Scientist: The target is the bacterial ribonuclease VapC: MRALLDVNVLIALLDQNHISHDPAWHWMESNIESGWATCPITQNGCVRIMSQPTYPNQHTAGEISQRLRQATHQEFHQFWADEVSILEPAIVNWDLLIGPRQLTDIYLLALAVKNNGRFITFDTRISTQMVHGAASEHLTVI

The starting minibinder is: MRRRSSSRALDYISFNAYPTGKSIRERFGEGRVEELRAKLRALPDDDDDATEVVRRHIEDLLRELQ

Computed backbone of the complex, before any changes:
């Protein structure tokens, strides 16, 4: 199944000084031929976070954008448009939402389900029960 | 049966930044703790999610160096 990378997983791959760089790289080495994906939220989030003035070993937004453009220009990558609305009643299980900071992860899991793919994250607190139609194959915590 | 093609694809995403094999302490050195603390103090006081991600990243680095 094609893997939508969470923003922090993508950052970890791009930044060799990230504490999770090595585990993210090894996971990607074993899984890249199954395909990976980005979407507007993960692309925009990656560029915005890594270009913050306080980010360790900071780069400009333009430099990060060029690196991500090069990384995504390959046969295993696919761009996924934002075609999911959390306002649709059959998407999110609102009773299980713990707090608003989970909404982006819930959206990304739902996007992966819609694309018959999987969502890859470091966050152990997300559950497939939060998204209708999500099952264990749709979520990988690394 | 893993092929060299997966390594080429990783070159694009990692910019040839292969696993370092080095701990955070080895990569940053203990002398960079004050630099990271200064960055932590310089974070904006806002509700921006990007600020929180950077804060957590700096805190994780400091935890490994201490």
């Amino acid at each position: 199944m094609r893997a939508l990378l969470d923003v922090n997983v993508l950052i970890a791959l791009l930044d060799q000084n990230h504490i999770s760089h090595d585990p993210a790289w090894h996971w990607m080495e074993s899984n890249i031929e199954s395909g990976w994906a980005t979407c507007p939220i993960t692309q925009n989030g990656c560029v915005r976070i890594m270009s913050q003035p306080t980010y360790p070993n900071q780069h400009t937004a333009g430099e990060i954008s060029q690196r991500l453009r090069q990384a995504t220009h390959q046969e295993f990558h696919q761009f996924w448009a934002d075609e999911v609305s959390i306002l649709e009643p059959a998407i999110v299980n609102w009773d299980l939402l713990i707090g608003p900071r989970q909404l982006t992860d819930i959206y990304l899991l739902a996007l992966a389900v819609k694309n018959n793919g999987r969502f890859i994250t470091f966050d152990t607190r997300i559950s497939t029960q939060m998204v209708h139609g999500a099952a264990s194959e749709h979520l990988t915590v690394i | 049966m893993r092929r060299r093609s997966s390594s080429r694809a990783l070159d694009y995403i990692s910019f040839n930044a292969y696993p370092t094999g080095k701990s955070i302490r080895e990569r940053f050195g203990e002398g960079r703790v004050e630099e990271l603390r200064a960055k932590l103090r310089a974070l904006p006081d806002d509700d921006d999610d990007a600020t929180e991600v950077v804060r957590r990243h700096i805190e994780d680095l400091l935890r490994e160096l201490q």

All structures and binding outcomes here are computed, and none has been checked by experiment.

What does R2Q/S5R do?

Colleague: Computed binding stays about level, so the parent sequence is kept. In the binder's first helix, Arg5 trades serine's hydrogen bond to target Glu33 for a salt bridge with target Glu75, while Gln2 only grazes Glu33. One polar contact may simply offset the other.

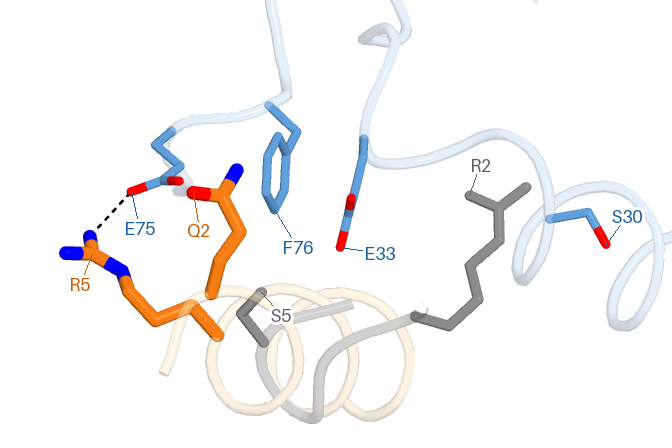
R2Q/S5R near target Glu33 and Glu75, with old side chains in gray, new ones in orange and target residues in blue. Here and below, any dashes link polar atoms that lie close in one sampled model; the text follows the consensus of the predictions, so the two can differ.

Scientist: And S6K/D49E/E52R?

Colleague: The modelled interface improves, and this becomes the parent sequence. Binder Ser6 rested only on target Glu33; the longer lysine lies along Glu29, Ile32 and Glu33 and hydrogen-bonds to the Glu29 backbone. The salt bridge to target Arg101 passes from binder position 49 to Asp47, while the new Arg52 packs against Arg101 despite their like charges. Lysine's reach plausibly helps, though no replacement is isolated.

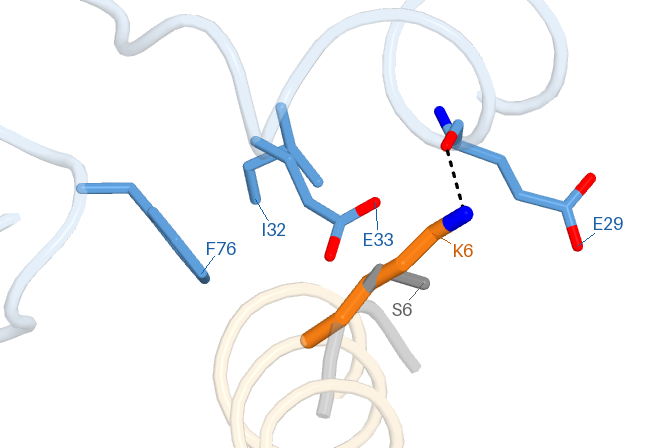
S6K beside target Glu29, Ile32 and Glu33.

Scientist: How does R27H/D60I fare?

Colleague: Predicted affinity is far lower, with no reliable placement of the binder. Its Arg27, in helix 2, forms a salt bridge with target Asp22 and a hydrogen bond to the Gln16 backbone, which a shorter, mostly neutral histidine is unlikely to reproduce. Binder Asp60, against target Ile19, changes too and may share the blame.

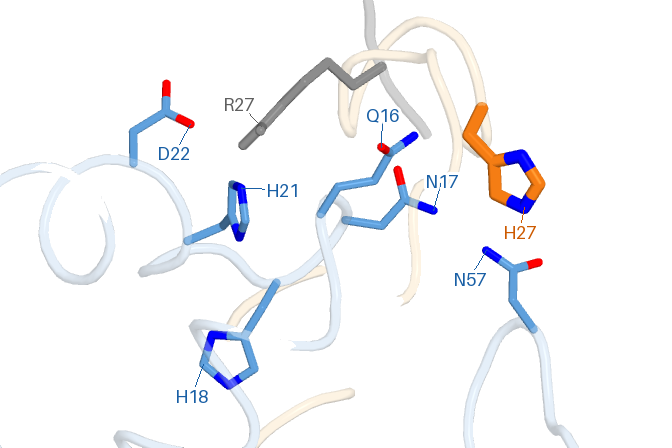
R27H, laid onto the parent's pose, near target Gln16 and Asp22.

Scientist: What about Y18R/R27N/K39E?

Colleague: Computed binding goes down. Binder Arg18 lies on target Trp25 as tyrosine did, but Asn27 loses arginine's salt bridge and hydrogen bond. In binder helix 3, Glu39 only brushes target Pro56, where lysine packed. Those losses seem the likelier causes.

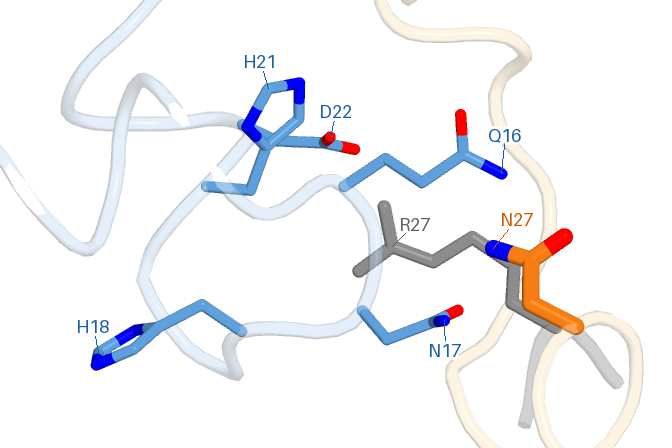
R27N near target Gln16, Asn17 and Asp22.

Scientist: What comes of F15Y/A42F?

Colleague: Predicted affinity is essentially unchanged, and the parent sequence stands. Tyr15, in the binder's first loop, leans on target Arg67 as phenylalanine did. Binder Phe42, for all its bulk, hardly reaches target Thr54, much like alanine.

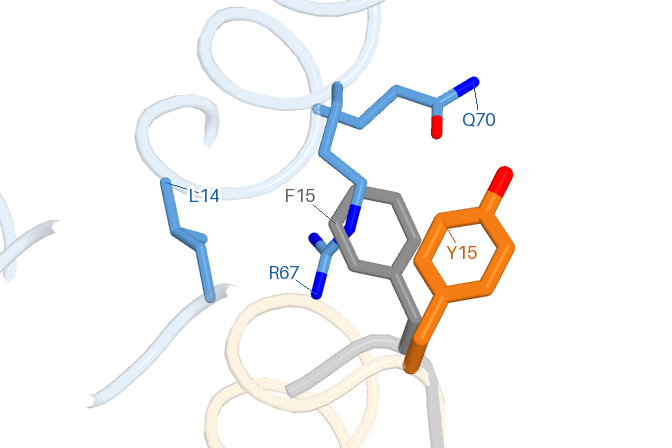
F15Y beside target Arg67.

Scientist: And R27Q/D48P/I58W?

Colleague: The modelled interface deteriorates severely, leaving no trustworthy pose. The binder gives up the charges that pair Arg27 with target Asp22 and Asp48 with target Arg48. Tryptophan may also be too large where binder Ile58 meets target Pro56.

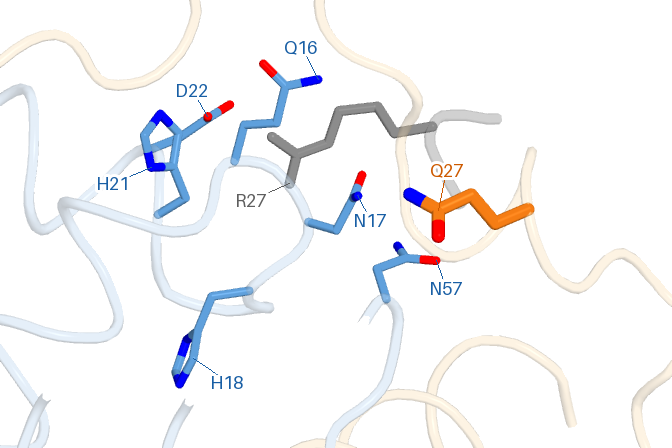
R27Q, laid onto the parent's pose, near target Gln16 and Asp22.

Scientist: What happens with Y12E/I13L?

Colleague: Computed binding holds about steady, so neither is carried forward. The binder's new leucine sits against target Leu13, Met28 and Trp36 as isoleucine did, suggesting this hydrophobic patch accepts either shape. Binder position 12 merely skims target Gln70 and Ala71 with either side chain.

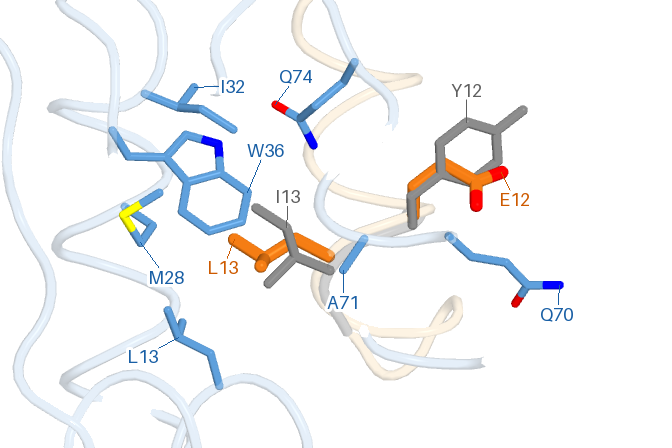
Y12E/I13L near target Leu13, Met28, Trp36 and Gln70.

Scientist: How about A17P/A42E/E64D?

Colleague: Predicted affinity is lower. Binder Ala17 touched target Gln16 and made a backbone hydrogen bond to His21; proline, which has no amide hydrogen and restricts the backbone, keeps neither. Neighbouring binder residues Tyr18 and Pro19 leave target Trp25, suggesting a displaced loop. Binder Glu42 remains marginal, and Asp64's new packing on target Ile19 does not compensate.

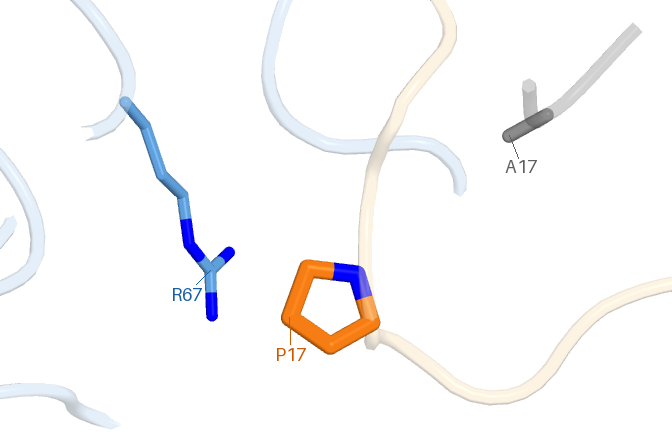
A17P, with the old binder laid onto the new pose and target Arg67 drawn.

Scientist: What does P19Y/L36V give?

Colleague: The modelled interface deteriorates. Binder Pro19 nestled against target Asp22, Trp25 and His26, whereas tyrosine finds no lasting contact, and the loop's hydrogen bond to target His21 goes too. The shorter binder Val36 no longer reaches target Pro56. Both losses could matter.

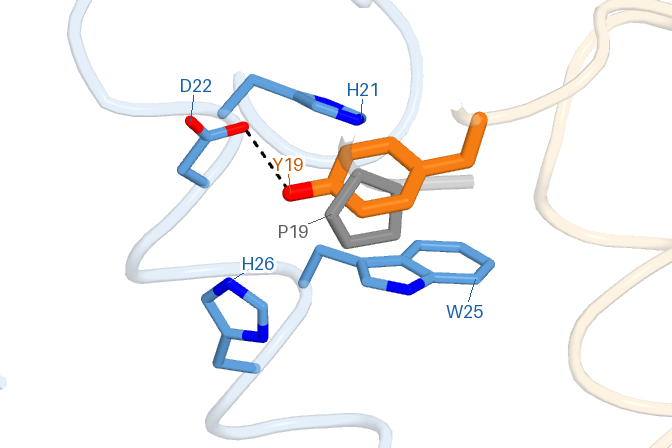
P19Y, with the old binder laid onto the new pose, near target Asp22, Trp25 and His26.

Scientist: And F15P/A17G?

Colleague: Computed binding goes up, making this the parent sequence. Binder position 15 gives up packing on target Arg67 and gains a backbone hydrogen bond to target Gln16. Binder Gly17 loses alanine's contact with Gln16 but keeps the bond to target His21, and binder Ser14 settles on target Trp25. Rigid proline and flexible glycine may together suit the bend this loop needs.

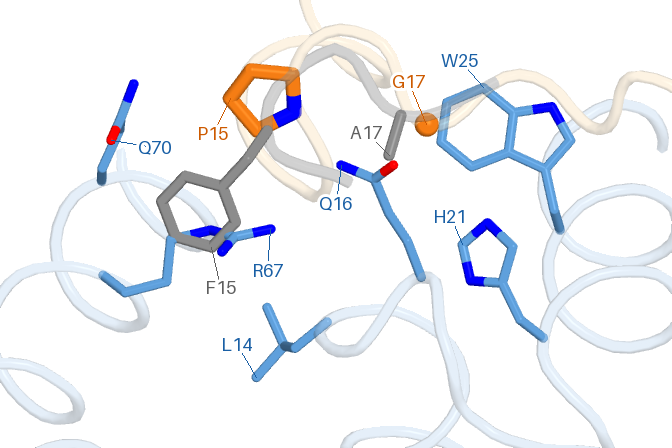
F15P/A17G near target Gln16, His21, Trp25 and Arg67.

Scientist: What is the effect of L10I/R52Q?

Colleague: Predicted affinity comes out lower. Binder Ile10 keeps target Trp25, Met28 and Glu29 but misses Ile32, and binder Lys6 loses its hydrogen bond and much of its packing. Isoleucine's branching near the backbone may shift the helix. Binder Gln52 removes a like-charge pairing with target Arg101, but also most of that contact.

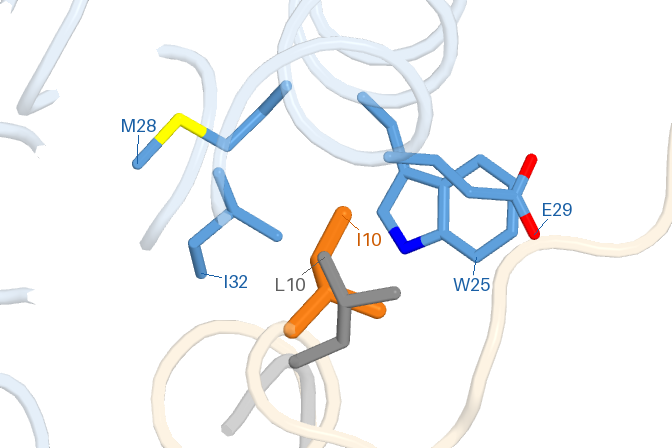
L10I against target Trp25, Met28, Glu29 and Ile32.

Scientist: How does S14Y/P15D/D60W do?

Colleague: Computed binding goes down sharply, and no dependable pose emerges. Large rings replace binder Ser14, against target Trp25, and binder Asp60, against target Ile19, while the loop loses the proline whose backbone bonds to target Gln16. Crowding or a reshaped loop could be responsible.

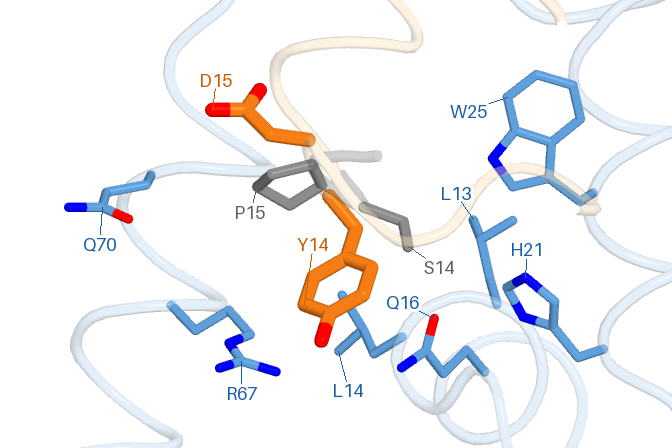
S14Y/P15D near target Gln16 and Trp25.

Scientist: And G17A/H57W/E64R?

Colleague: The modelled interface deteriorates greatly. In binder helix 4, Trp57 keeps histidine's contacts with target His18 and Tyr55 but exchanges Pro56 for Asp15. Binder Leu61 also leaves Pro56, and binder Arg32 loses its hydrogen bond to target Asn57, as though the larger ring pushes this region away. Binder Ala17 regains target Gln16 but loses the His21 bond, while Arg64 packs on target Ile19.

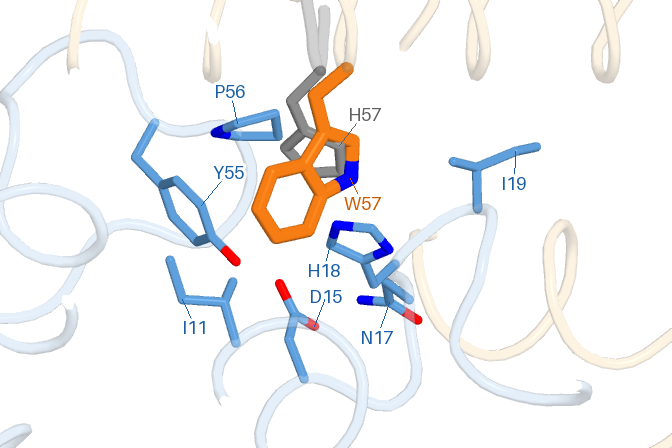
H57W among target Asp15, His18, Tyr55 and Pro56.

Scientist: What about V54F/E64L?

Colleague: Predicted affinity is much lower, and the binder cannot be placed with confidence. Its Val54 fits against target Gln52, Thr54 and Tyr55, where phenylalanine probably lacks room. Binder Glu64 only grazes target Ile19, making its replacement the weaker suspect.

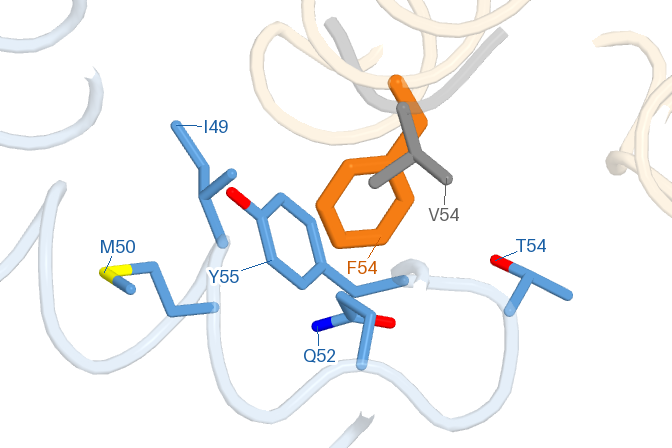
V54F beside target Gln52, Thr54 and Tyr55.

Scientist: What does R27S/V53R do?

Colleague: Computed binding goes down steeply. Binder Ser27 cannot make arginine's salt bridge with target Asp22. Binder Arg53 keeps valine's contact with target Ile49 and adds a hydrogen bond to Asn8, but putting a charge against that hydrophobic residue may carry its own cost.

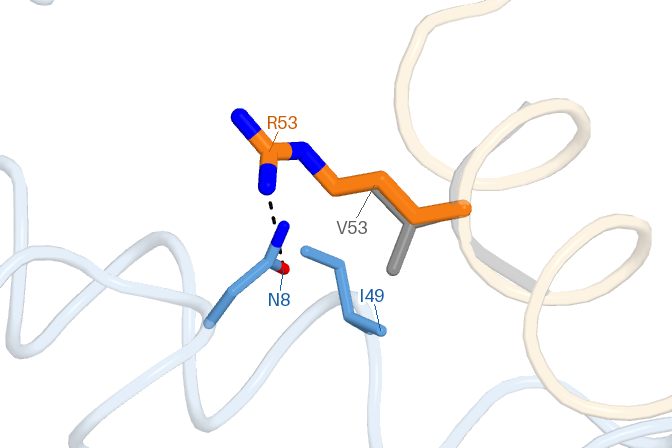
V53R beside target Asn8 and Ile49.

Scientist: And Y12L/Y18R?

Colleague: Predicted affinity is higher, and this becomes the parent sequence. Binder Arg18 preserves tyrosine's packing on target Trp25 and adds a salt bridge to Glu29, although binder Ser14 leaves Trp25. Binder Leu12 stays as peripheral as tyrosine was, so the bridge is the likelier source of the gain. Y18R gained no such bridge in the earlier variant, which had a different loop and also lost Arg27.

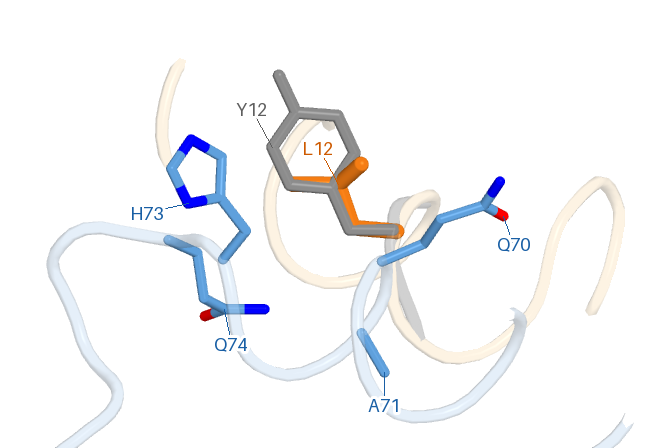
Y12L near target Gln70, Ala71, His73 and Gln74.

Scientist: How does R18G/F28H/V54I turn out?

Colleague: The modelled interface deteriorates badly. Binder Gly18 has no side chain to cover target Trp25 or pair with Glu29, and the loop's backbone bonds to target Gln16 and His21 vanish. Binder His28 gains a hydrogen bond to the target's Asn17 backbone but loses phenylalanine's packing on Pro56. Binder Ile54 keeps valine's contacts and adds target Ile49, so it shows no obvious fault.

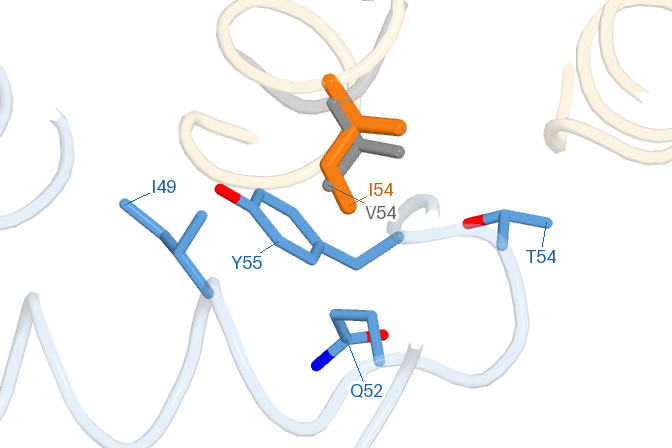
V54I against target Ile49, Gln52, Thr54 and Tyr55.

Scientist: What about N16P/P19A?

Colleague: Computed binding goes down. Binder Ala19 loses proline's seat on target Asp22, Trp25 and His26, and Pro16 loses asparagine's faint touch on target Gln16. The loop's hydrogen bonds to target Leu13 and His21 also disappear, so moving the proline probably changes its shape.

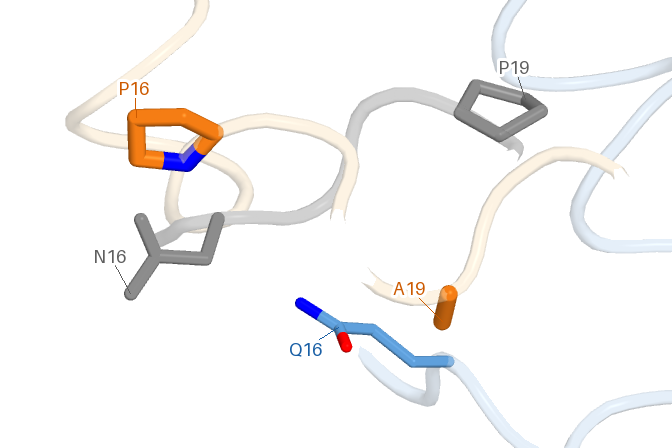
N16P/P19A, with the old binder laid onto the new pose, near target Gln16.

Scientist: And N16P/F28H?

Colleague: Predicted affinity is far lower. Binder His28 again bonds to the backbone of target Asn17 while letting go of Pro56. With Pro16, which scarcely meets target Gln16, the binder loop again loses its bond to target His21. Each replacement appears only in variants that fare worse, but neither appears alone.

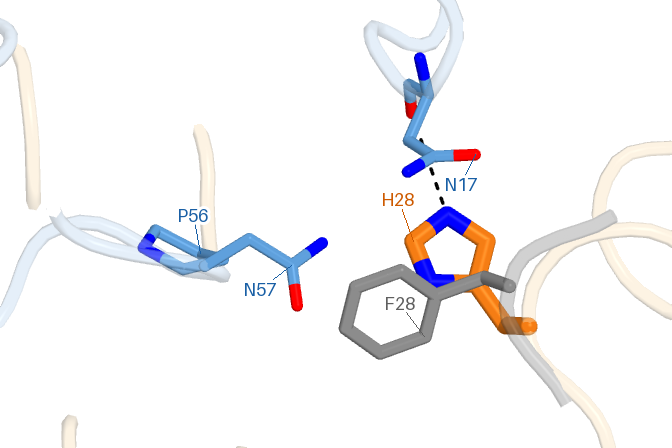
F28H near target Asn17, Pro56 and Asn57.

Scientist: Which design is best overall?

Colleague: The one carrying S6K/Y12L/F15P/A17G/Y18R/D49E/E52R. Its modelled interface is confident and greatly improved over the start.

Its sequence is: MRRRSKSRALDLISPNGRPTGKSIRERFGEGRVEELRAKLRALPDDDDEATRVVRRHIEDLLRELQ

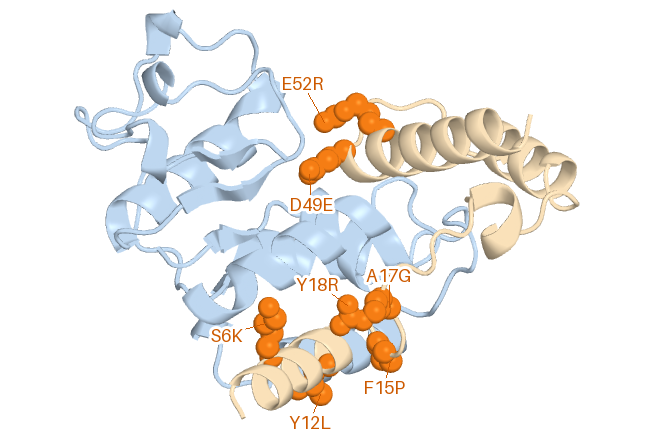
The final complex, with the target in pale blue, the binder in pale orange and side chains that differ from the start as orange spheres.

Scientist: So what does this target want from a binder?

Colleague: Most replacements come in groups, so individual roles are inferences. In binder helix 1, the predictions favor leucine at 10 and isoleucine or leucine at 13, covering the target's hydrophobic patch around Met28, with lysine at 6 reaching along Glu29 and Glu33.

In the following loop they favor Pro15, Gly17 and Pro19, with backbone hydrogen bonds to target Gln16 and His21. Binder Arg18 covers target Trp25 while pairing with Glu29, and binder Arg27 pairs with target Asp22. The binder's acidic Asp47 and Asp48 meet target Arg101 and Arg48.

Around target Tyr55 and Pro56, they favor keeping binder Phe28, Leu36, Lys39, Val54, His57 and Ile58. Binder positions 12 and 42 barely engage and look more tolerant.

The predictions argue against removing Arg27 or Pro19, putting proline at 16 or 17, and placing large rings at 54, 57 or 58. Extra hydrogen bonds, such as those from binder His28 or Arg53, do not rescue variants that give up established packing or salt bridges.